Scientist: Which surface does this minibinder cover? The target is an ATP cone domain-containing protein from Bradyrhizobium liaoningense.

Target sequence: MRLPRPCPNPYGMPMSGLGQSNSLQAALPRSIVKRDGGTVVFDAGKIRSAIARAGRATGEFDDEAAGRLAGETIKVIAHRFAGATPQIEEVQDIVEQVLIAADYFATARAYIVYREKRGQARRDHK

Starting binder: MKKKLSKKKLRKIKEAKILLKRRFKRQIKDLKEYAKDVGLSEDFLKNFKKKFKKFFKKFIEYLLKQ

Co-folded model of the target and the binder:
Amino acid sequence: MRLPRPCPNPYGMPMSGLGQSNSLQAALPRSIVKRDGGTVVFDAGKIRSAIARAGRATGEFDDEAAGRLAGETIKVIAHRFAGATPQIEEVQDIVEQVLIAADYFATARAYIVYREKRGQARRDHK
Amino acid sequence: MKKKLSKKKLRKIKEAKILLKRRFKRQIKDLKEYAKDVGLSEDFLKNFKKKFKKFFKKFIEYLLKQ
């Protein structure tokens, strides 16, 4: 029996095999469960866009760094949820972990505030 | 003169503390399981706890300045 390979930590340690886009795509979940119990297609581009927007709003990093942070987020998601359908809060926890681990505290705050405002607006409409 | 006692600000800080404490508990639990699965050291988890506590402090400081 082979020992398990080391998995990346949220701090972006190199990871053989998952650096390739085709291998990473195959390991990613296909969908996410929303708070209302419905499902949506998993969209790595939305994760990148949310990180980039928050980083631009705070000035803590540019779009290139946002792409790298999104890549780290996606690698962690692939490892944690291979063969599963994560809930939206689990995905967003990983985004927050990556930002906090990288010391982008203002951006992590902006991301959380944006998330809570969207959640509050959804509750107010119901 | 009385110190400003804004009900809105106090509620915002209270809500933020509840939010961040819940996030901390949930994320530390998940990271403990992850660290066990992949053999990460206790130092990894200790360092993340330290960063999250610093983040928490900075978040509350931000709200107090608004």
């Amino acid at each position: 029996m082979r020992l398990p390979r080391p998995c990346p930590n949220p701090y972006g340690m190199p990871m053989s095999g998952l650096g390739q886009s085709n291998s990473l795509q195959a390991a990613l979940p296909r969908s996410i469960v929303k708070r209302d119990g419905g499902t949506v297609v998993f969209d790595a581009g939305k994760i990148r866009s949310a990180i980039a927007r928050a980083g631009r709003a705070t000035g803590e990093f540019d779009d290139e760094a946002a792409g790298r942070l999104a890549g780290e987020t996606i690698k962690v998601i692939a490892h944690r949820f291979a063969g599963a359908t994560p809930q939206i809060e689990e995905v967003q926890d990983i985004v927050e972990q990556v930002l906090i681990a990288a010391d982008y505290f203002a951006t992590a705050r902006a991301y959380i505030v944006y998330r809570e405002k969207r959640g509050q607006a959804r509750r107010d409409h119901k | 003169m009385k110190k400003k006692l804004s009900k809105k600000k106090l509620r915002k800080i209270k809500e933020a503390k509840i939010l961040l404490k819940r996030r901390f508990k949930r994320q530390i639990k998940d990271l403990k399981e992850y660290a066990k699965d992949v053999g990460l050291s206790e130092d990894f988890l200790k360092n993340f706890k330290k960063k999250f506590k610093k983040f928490f402090k900075k978040f509350i400081e931000y709200l107090l300045k608004q």

Colleague: Its two helices lie across a mostly helical face, where the target's hydrophobic Ile100, Phe105 and Ile112 sit among charged and polar residues. All structures and outcomes here are computed predictions, with no laboratory measurement behind them.

Scientist: With that binder as the template, what does p.Asn47Arg do in the second helix?

Colleague: It is predicted to be harmful. Neither side chain keeps a lasting hold on the target. Contacts shift elsewhere, including a new salt bridge from binder Glu33 to target Arg80, but they don't explain the decline. The template stays.

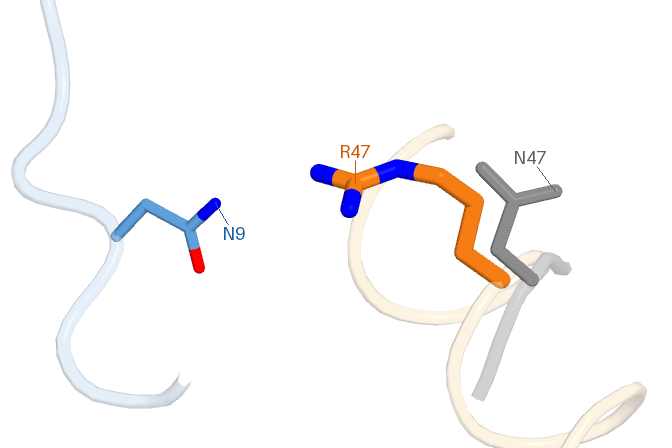
The p.Asn47Arg change near target Asn9, with the old side chain gray, the new one orange and target residues blue. The close-ups each come from a single predicted structure, whose polar contacts are dashed; the text counts only contacts that most of the models share.

Scientist: And p.Tyr62Trp, near that helix's end?

Colleague: That is predicted to be harmless, without being a gain. Either ring rests against target Arg109, so the larger one seems to do the same job. Tyr62 remains.

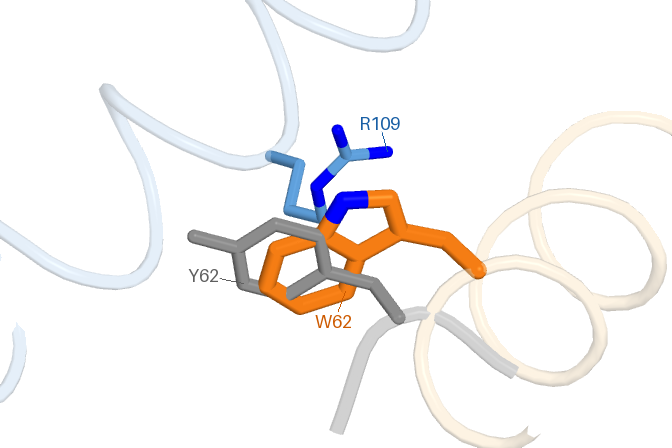
The p.Tyr62Trp change beside target Arg109.

Scientist: What about p.Leu31Gln in the first helix?

Colleague: Predicted affinity increases. Leucine only grazes target Arg80 and Gln97, whereas glutamine nestles against target Tyr11 and Gln97 and hydrogen-bonds to both. Binder Asp30 also gains a salt bridge to target Arg80 and a hydrogen bond to Gln97. An amide can donate and accept hydrogen bonds, which probably suits this polar patch. This candidate becomes the template.

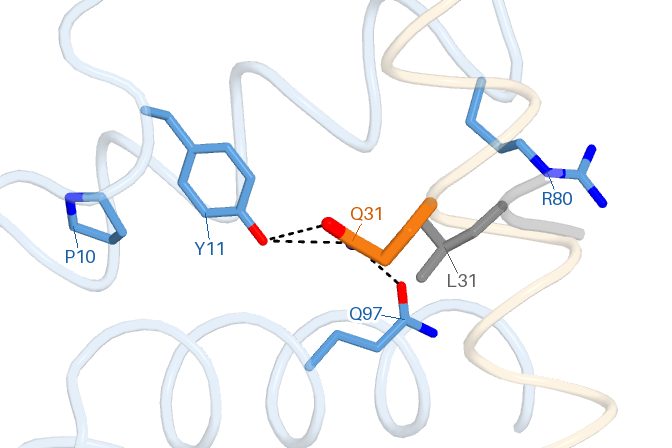
The p.Leu31Gln change among target Pro10, Tyr11, Arg80 and Gln97.

Scientist: How does p.Phe44Tyr/p.Lys51Leu compare with it?

Colleague: The pair is predicted to destabilize the complex severely, leaving no reliable binding arrangement. In the template, binder Phe44 touches target Tyr11, while binder Lys51 forms a salt bridge with target Asp103 and a hydrogen bond to the Ala101 backbone. Leucine can make neither bond, but the hydroxyl added at 44 could also be responsible. Both are dropped.

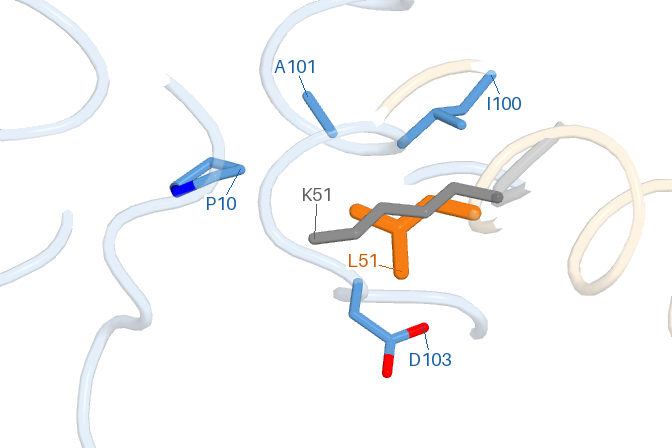
The p.Lys51Leu change near target Ile100, Ala101 and Asp103.

Scientist: What happens with p.Phe59Met/p.Tyr62Arg?

Colleague: Predicted affinity decreases sharply, and the binder's placement becomes uncertain. Both original rings lie against target Arg109. Losing those flat surfaces and bringing a positive charge near that arginine might each hurt, and this candidate can't separate them. The rings stay.

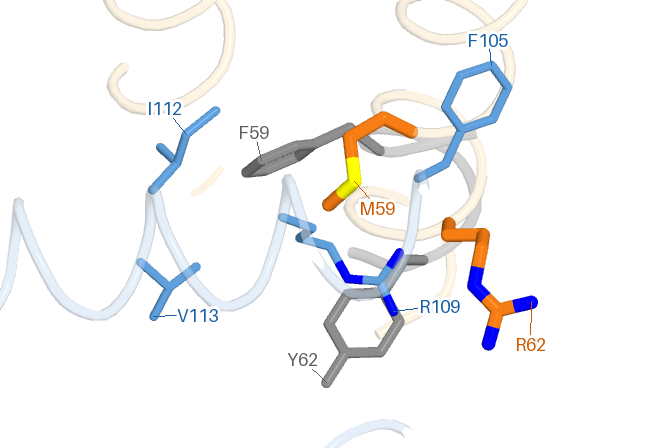
The p.Phe59Met/p.Tyr62Arg candidate laid onto the earlier pose, near target Phe105, Arg109, Ile112 and Val113.

Scientist: And p.Tyr62Trp, now that the template has Gln31?

Colleague: It is predicted to be tolerated. Tryptophan keeps the contact with target Arg109 and also reaches Val113, but the extra contact brings no clear benefit, so the template is unchanged.

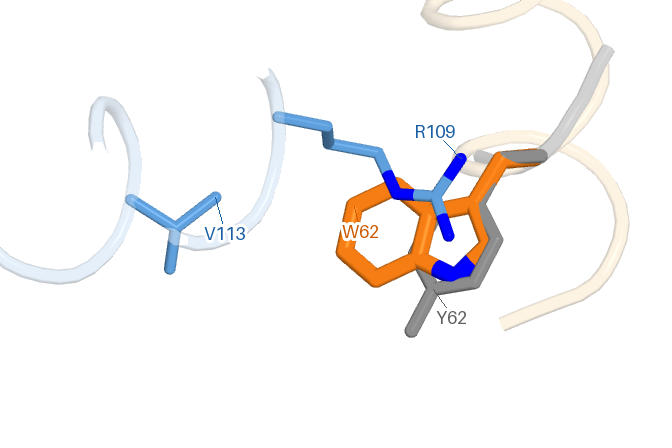
The p.Tyr62Trp change beside target Arg109 and Val113.

Scientist: What does p.Val38Tyr/p.Phe55Trp give?

Colleague: This candidate is predicted to be very damaging, with no dependable model of the complex. Binder Val38 normally meets target His79, and binder Phe55 sits among target Ile100, Phe105, Ala108, Arg109 and Ile112. Both replacements are bulkier, so crowding at either site is plausible. Neither is kept.

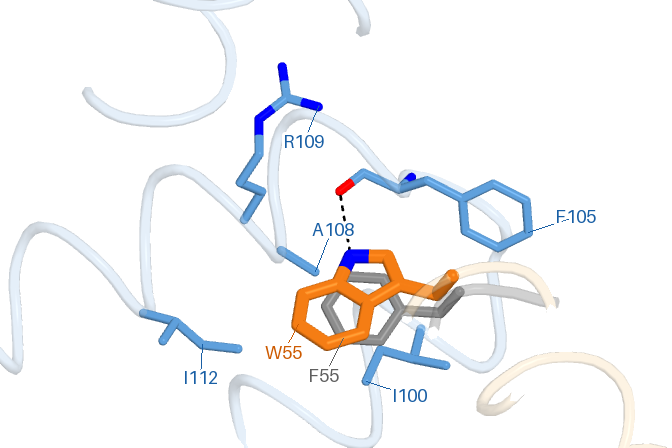
The p.Phe55Trp change among target Ile100, Phe105, Ala108, Arg109 and Ile112.

Scientist: How does p.Asn47Arg fare on the current template?

Colleague: Here it is predicted to be harmless. Again neither residue engages the target consistently, although binder Phe48 loses touch with target Ile100. The contacts don't say why the outcome differs between templates. Asn47 stays.

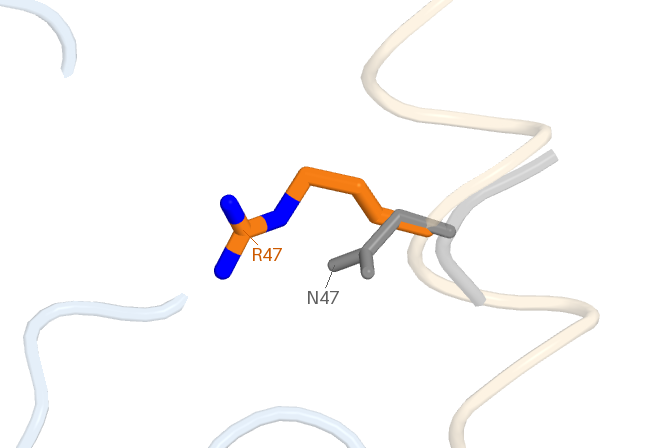
The p.Asn47Arg change, with no target residue close enough to draw.

Scientist: What about p.Phe55Gly?

Colleague: It is predicted to destabilize the complex. Glycine only brushes target Ile100, Asp103 and Phe105, and the binder adopts a different pose. Removing the ring probably leaves the hydrophobic patch uncovered, and glycine's flexibility may also weaken the helix. Phe55 is retained.

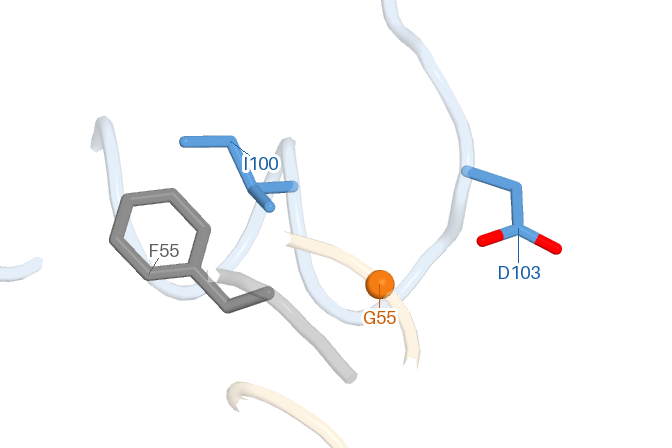
The p.Phe55Gly change near target Ile100 and Asp103, with the old binder laid onto the new pose.

Scientist: And p.Glu33Leu/p.Lys51Ile?

Colleague: Predicted affinity decreases steeply. Binder Glu33 has a salt bridge to target Arg80, while leucine finds no regular partner. Binder Ile51 touches target Ile100 and Ala101 but gives up lysine's backbone hydrogen bond and its salt bridge to Asp103. The pose shifts, and binder Asp30 and Gln31 lose hydrogen bonds too. Hydrophobic contact seems a poor substitute for these charge pairs, though neither change can be blamed alone. The template stands.

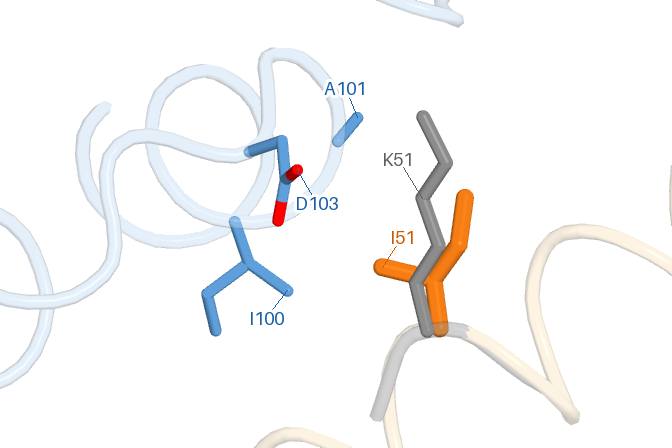
The p.Lys51Ile change beside target Ile100, Ala101 and Asp103.

Scientist: Binder Asp30 lies near the target's negative Asp93. What does p.Asp30Val do?

Colleague: The change is predicted to be harmful. Valine removes that like-charge pairing, but also the salt bridge to target Arg80 and the hydrogen bond to Gln97, and it scarcely reaches either residue. Those bonds apparently outweigh any repulsion, so Asp30 stays.

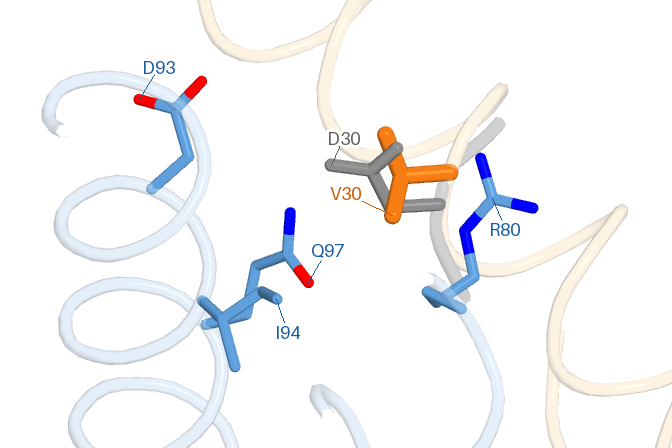
The p.Asp30Val change among target Arg80, Asp93, Ile94 and Gln97.

Scientist: What comes of p.Lys51Phe/p.Lys54Pro?

Colleague: Together they are predicted to be highly damaging, and no trustworthy pose emerges. Phenylalanine cannot reproduce binder Lys51's bonds to target Ala101 and Asp103. Binder Lys54 lies along target Phe105, and a proline there, lacking a backbone amide hydrogen, could disrupt the second helix. Either might suffice, and both are discarded.

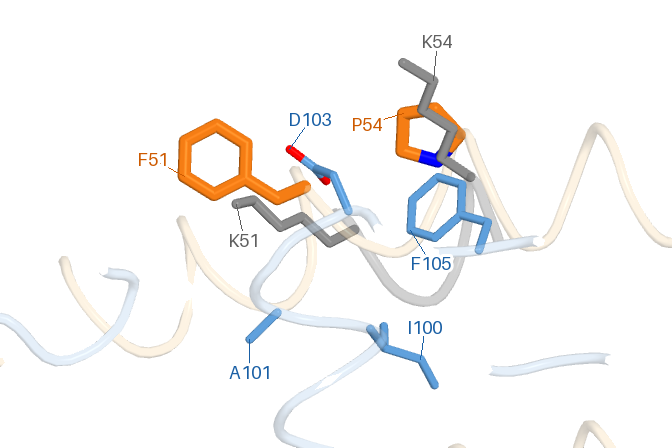
The p.Lys51Phe/p.Lys54Pro candidate laid onto the earlier pose, near target Ile100, Ala101, Asp103 and Phe105.

Scientist: How about p.Arg26Ala/p.Phe52Tyr?

Colleague: Predicted affinity decreases. Alanine loses binder Arg26's salt bridge to target Asp93. Binder Arg23 picks up that aspartate but loses its close fit against target Glu96 and Ile112. Tyrosine at 52 still meets target Ile100, though its hydroxyl may be unwelcome there. The cost can't be assigned to one change, and neither is adopted.

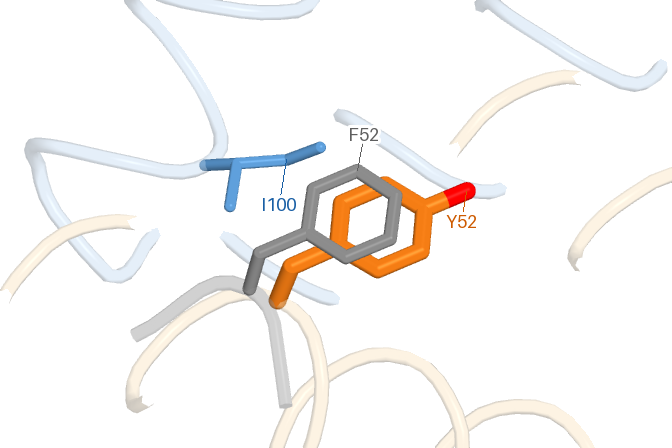
The p.Phe52Tyr change beside target Ile100.

Scientist: And p.Arg23Gln by itself?

Colleague: That is predicted to destabilize the complex. Binder Arg23 forms salt bridges with target Glu96 and Glu116 and lies against Ile112, while glutamine manages only a hydrogen bond to Glu96. A long, positive side chain appears to suit this acidic spot despite target Arg115 nearby. Arg23 remains.

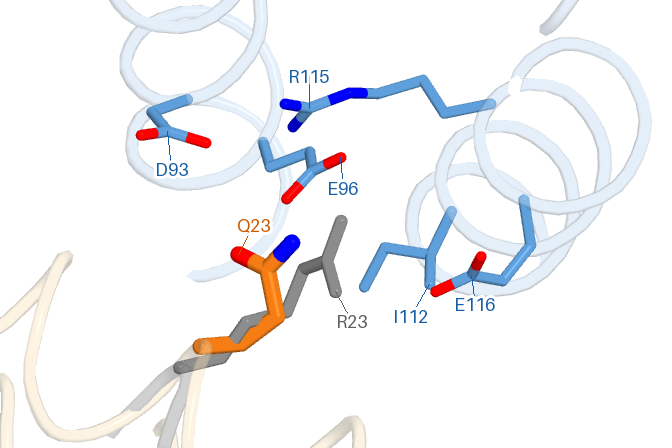
The p.Arg23Gln change among target Asp93, Glu96, Ile112, Arg115 and Glu116.

Scientist: What is the effect of p.Phe44Val?

Colleague: It is predicted to be damaging. Valine still touches target Tyr11, but binder Gln31 loses its hydrogen bond to that tyrosine, and binder Asp30 fits less closely against target Gln97. The larger ring may support the neighboring polar network, so Phe44 is kept.

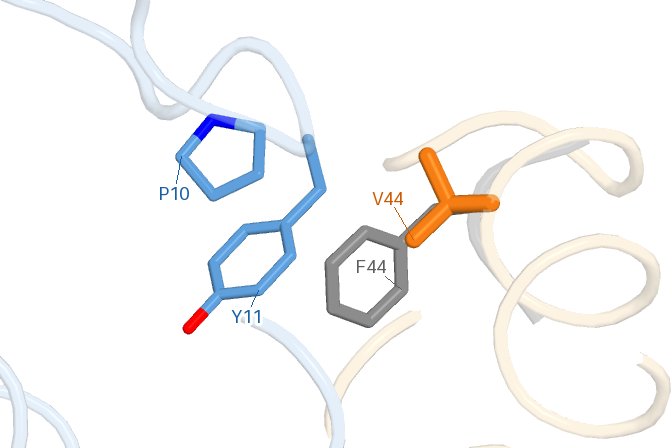
The p.Phe44Val change beside target Pro10 and Tyr11.

Scientist: And p.Tyr34Phe?

Colleague: This one is predicted to be tolerated, with no real shift either way. Both rings contact target Tyr11, Val76 and His79, and phenylalanine adds Met13. The hydroxyl looks dispensable, but the template keeps Tyr34.

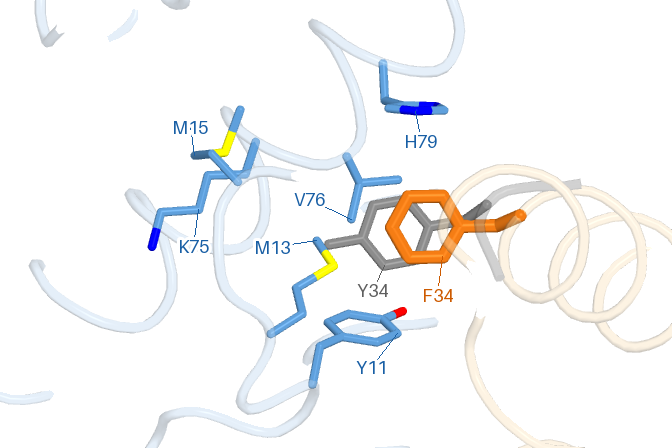
The p.Tyr34Phe change among target Tyr11, Met13, Val76 and His79.

Scientist: What about p.Val38Leu/p.Leu40Lys?

Colleague: Predicted affinity is essentially unchanged. Leucine at 38 meets target His79 as valine does. In the binder's loop, lysine at 40 gives up leucine's contact with target Met13, which suggests that contact matters little, unless the changes offset each other. Neither is carried forward.

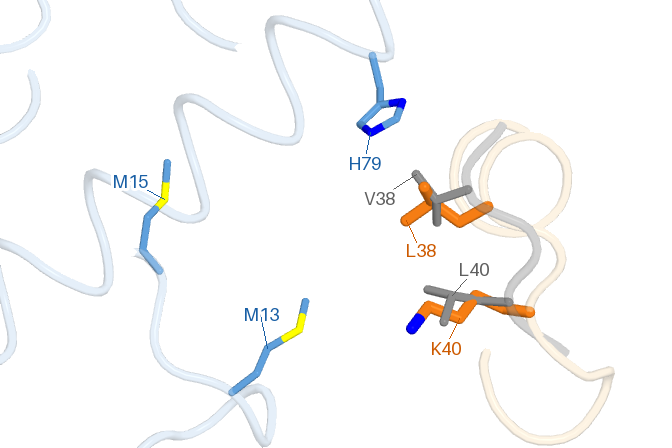
The p.Val38Leu/p.Leu40Lys changes near target Met13, Met15 and His79.

Scientist: How does p.Phe52Ser/p.Phe55Met do?

Colleague: It is predicted to be very harmful, and the binder has no convincing position on the target. Both phenylalanines cover target Ile100, with binder Phe55 extending across Phe105 and Ile112. A small polar serine and a flexible methionine probably can't fill that space, though their separate effects are unknown. Both rings stay.

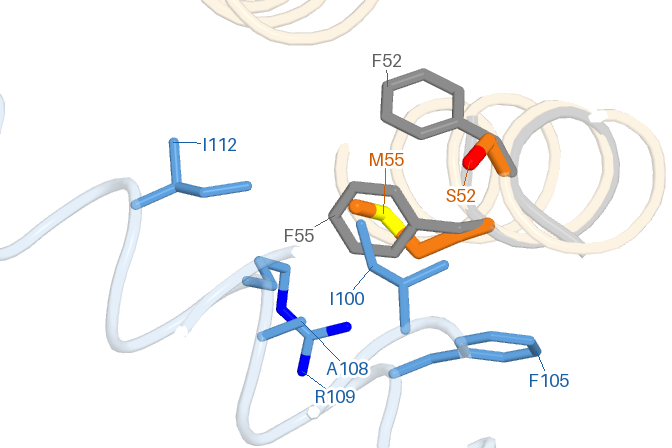
The p.Phe52Ser/p.Phe55Met changes near target Ile100, Phe105, Ala108, Arg109 and Ile112.

Scientist: And p.Val38Ala/p.Tyr62Trp?

Colleague: This pair is predicted to be advantageous. Alanine still touches target His79, tryptophan still rests on target Arg109, and binder Tyr34 gains contact with target Arg80. Alanine favors helices and might let the first helix settle closer. Since tryptophan alone makes no difference, the gain may come from alanine or from the combination, but alanine is never tested alone. Both enter the template.

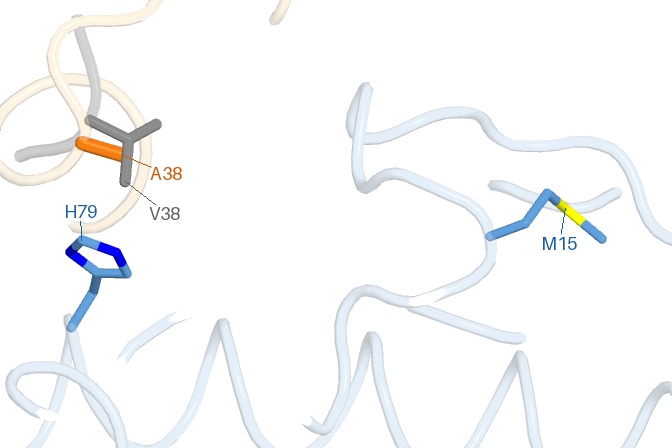
The p.Val38Ala change near target Met15 and His79.

Scientist: Which design comes out best overall?

Colleague: That one, carrying p.Leu31Gln/p.Val38Ala/p.Tyr62Trp. Its predicted affinity is far higher than the starting binder's, and its interface is modelled with confidence.

Final binder: MKKKLSKKKLRKIKEAKILLKRRFKRQIKDQKEYAKDAGLSEDFLKNFKKKFKKFFKKFIEWLLKQ

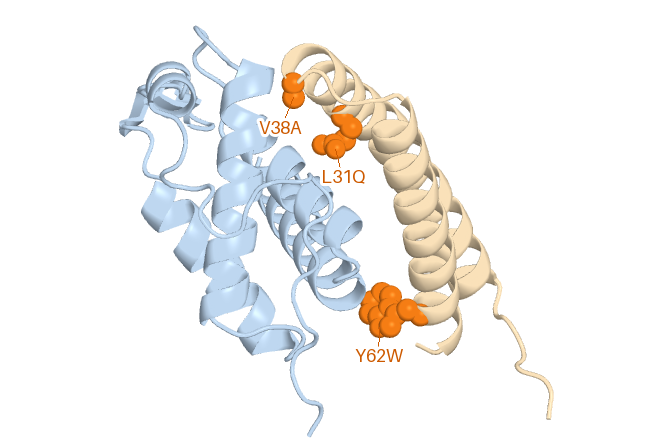
The whole final complex, with the target pale blue, the binder pale orange and side chains that differ from the start as orange spheres.

Scientist: So what does this target want from a binder?

Colleague: The predictions favor a hydrophobic center with matched polar partners around it. On the second helix, that means Phe55 over the target's Ile100, Phe105 and Ile112, and Phe44 against target Tyr11. Combined changes also point, less directly, to keeping Phe52, rings at 59 and 62 against target Arg109, and Lys51 opposite target Asp103.

On the first helix, they favor Arg23 facing target Glu96 and Glu116, Asp30 linking target Arg80 and Gln97, and Gln31 bonding to target Tyr11 and Gln97. Either tyrosine or phenylalanine serves at 34, and alanine suits 38, at least alongside Trp62.

They argue against shrinking Phe44 or Phe55, or trading the charges at 23 and 30 for neutral side chains. With less certainty, because these changes come in pairs, they also disfavor removing the charges at 26, 33 and 51, larger rings at 38 and 55, and proline within the second helix.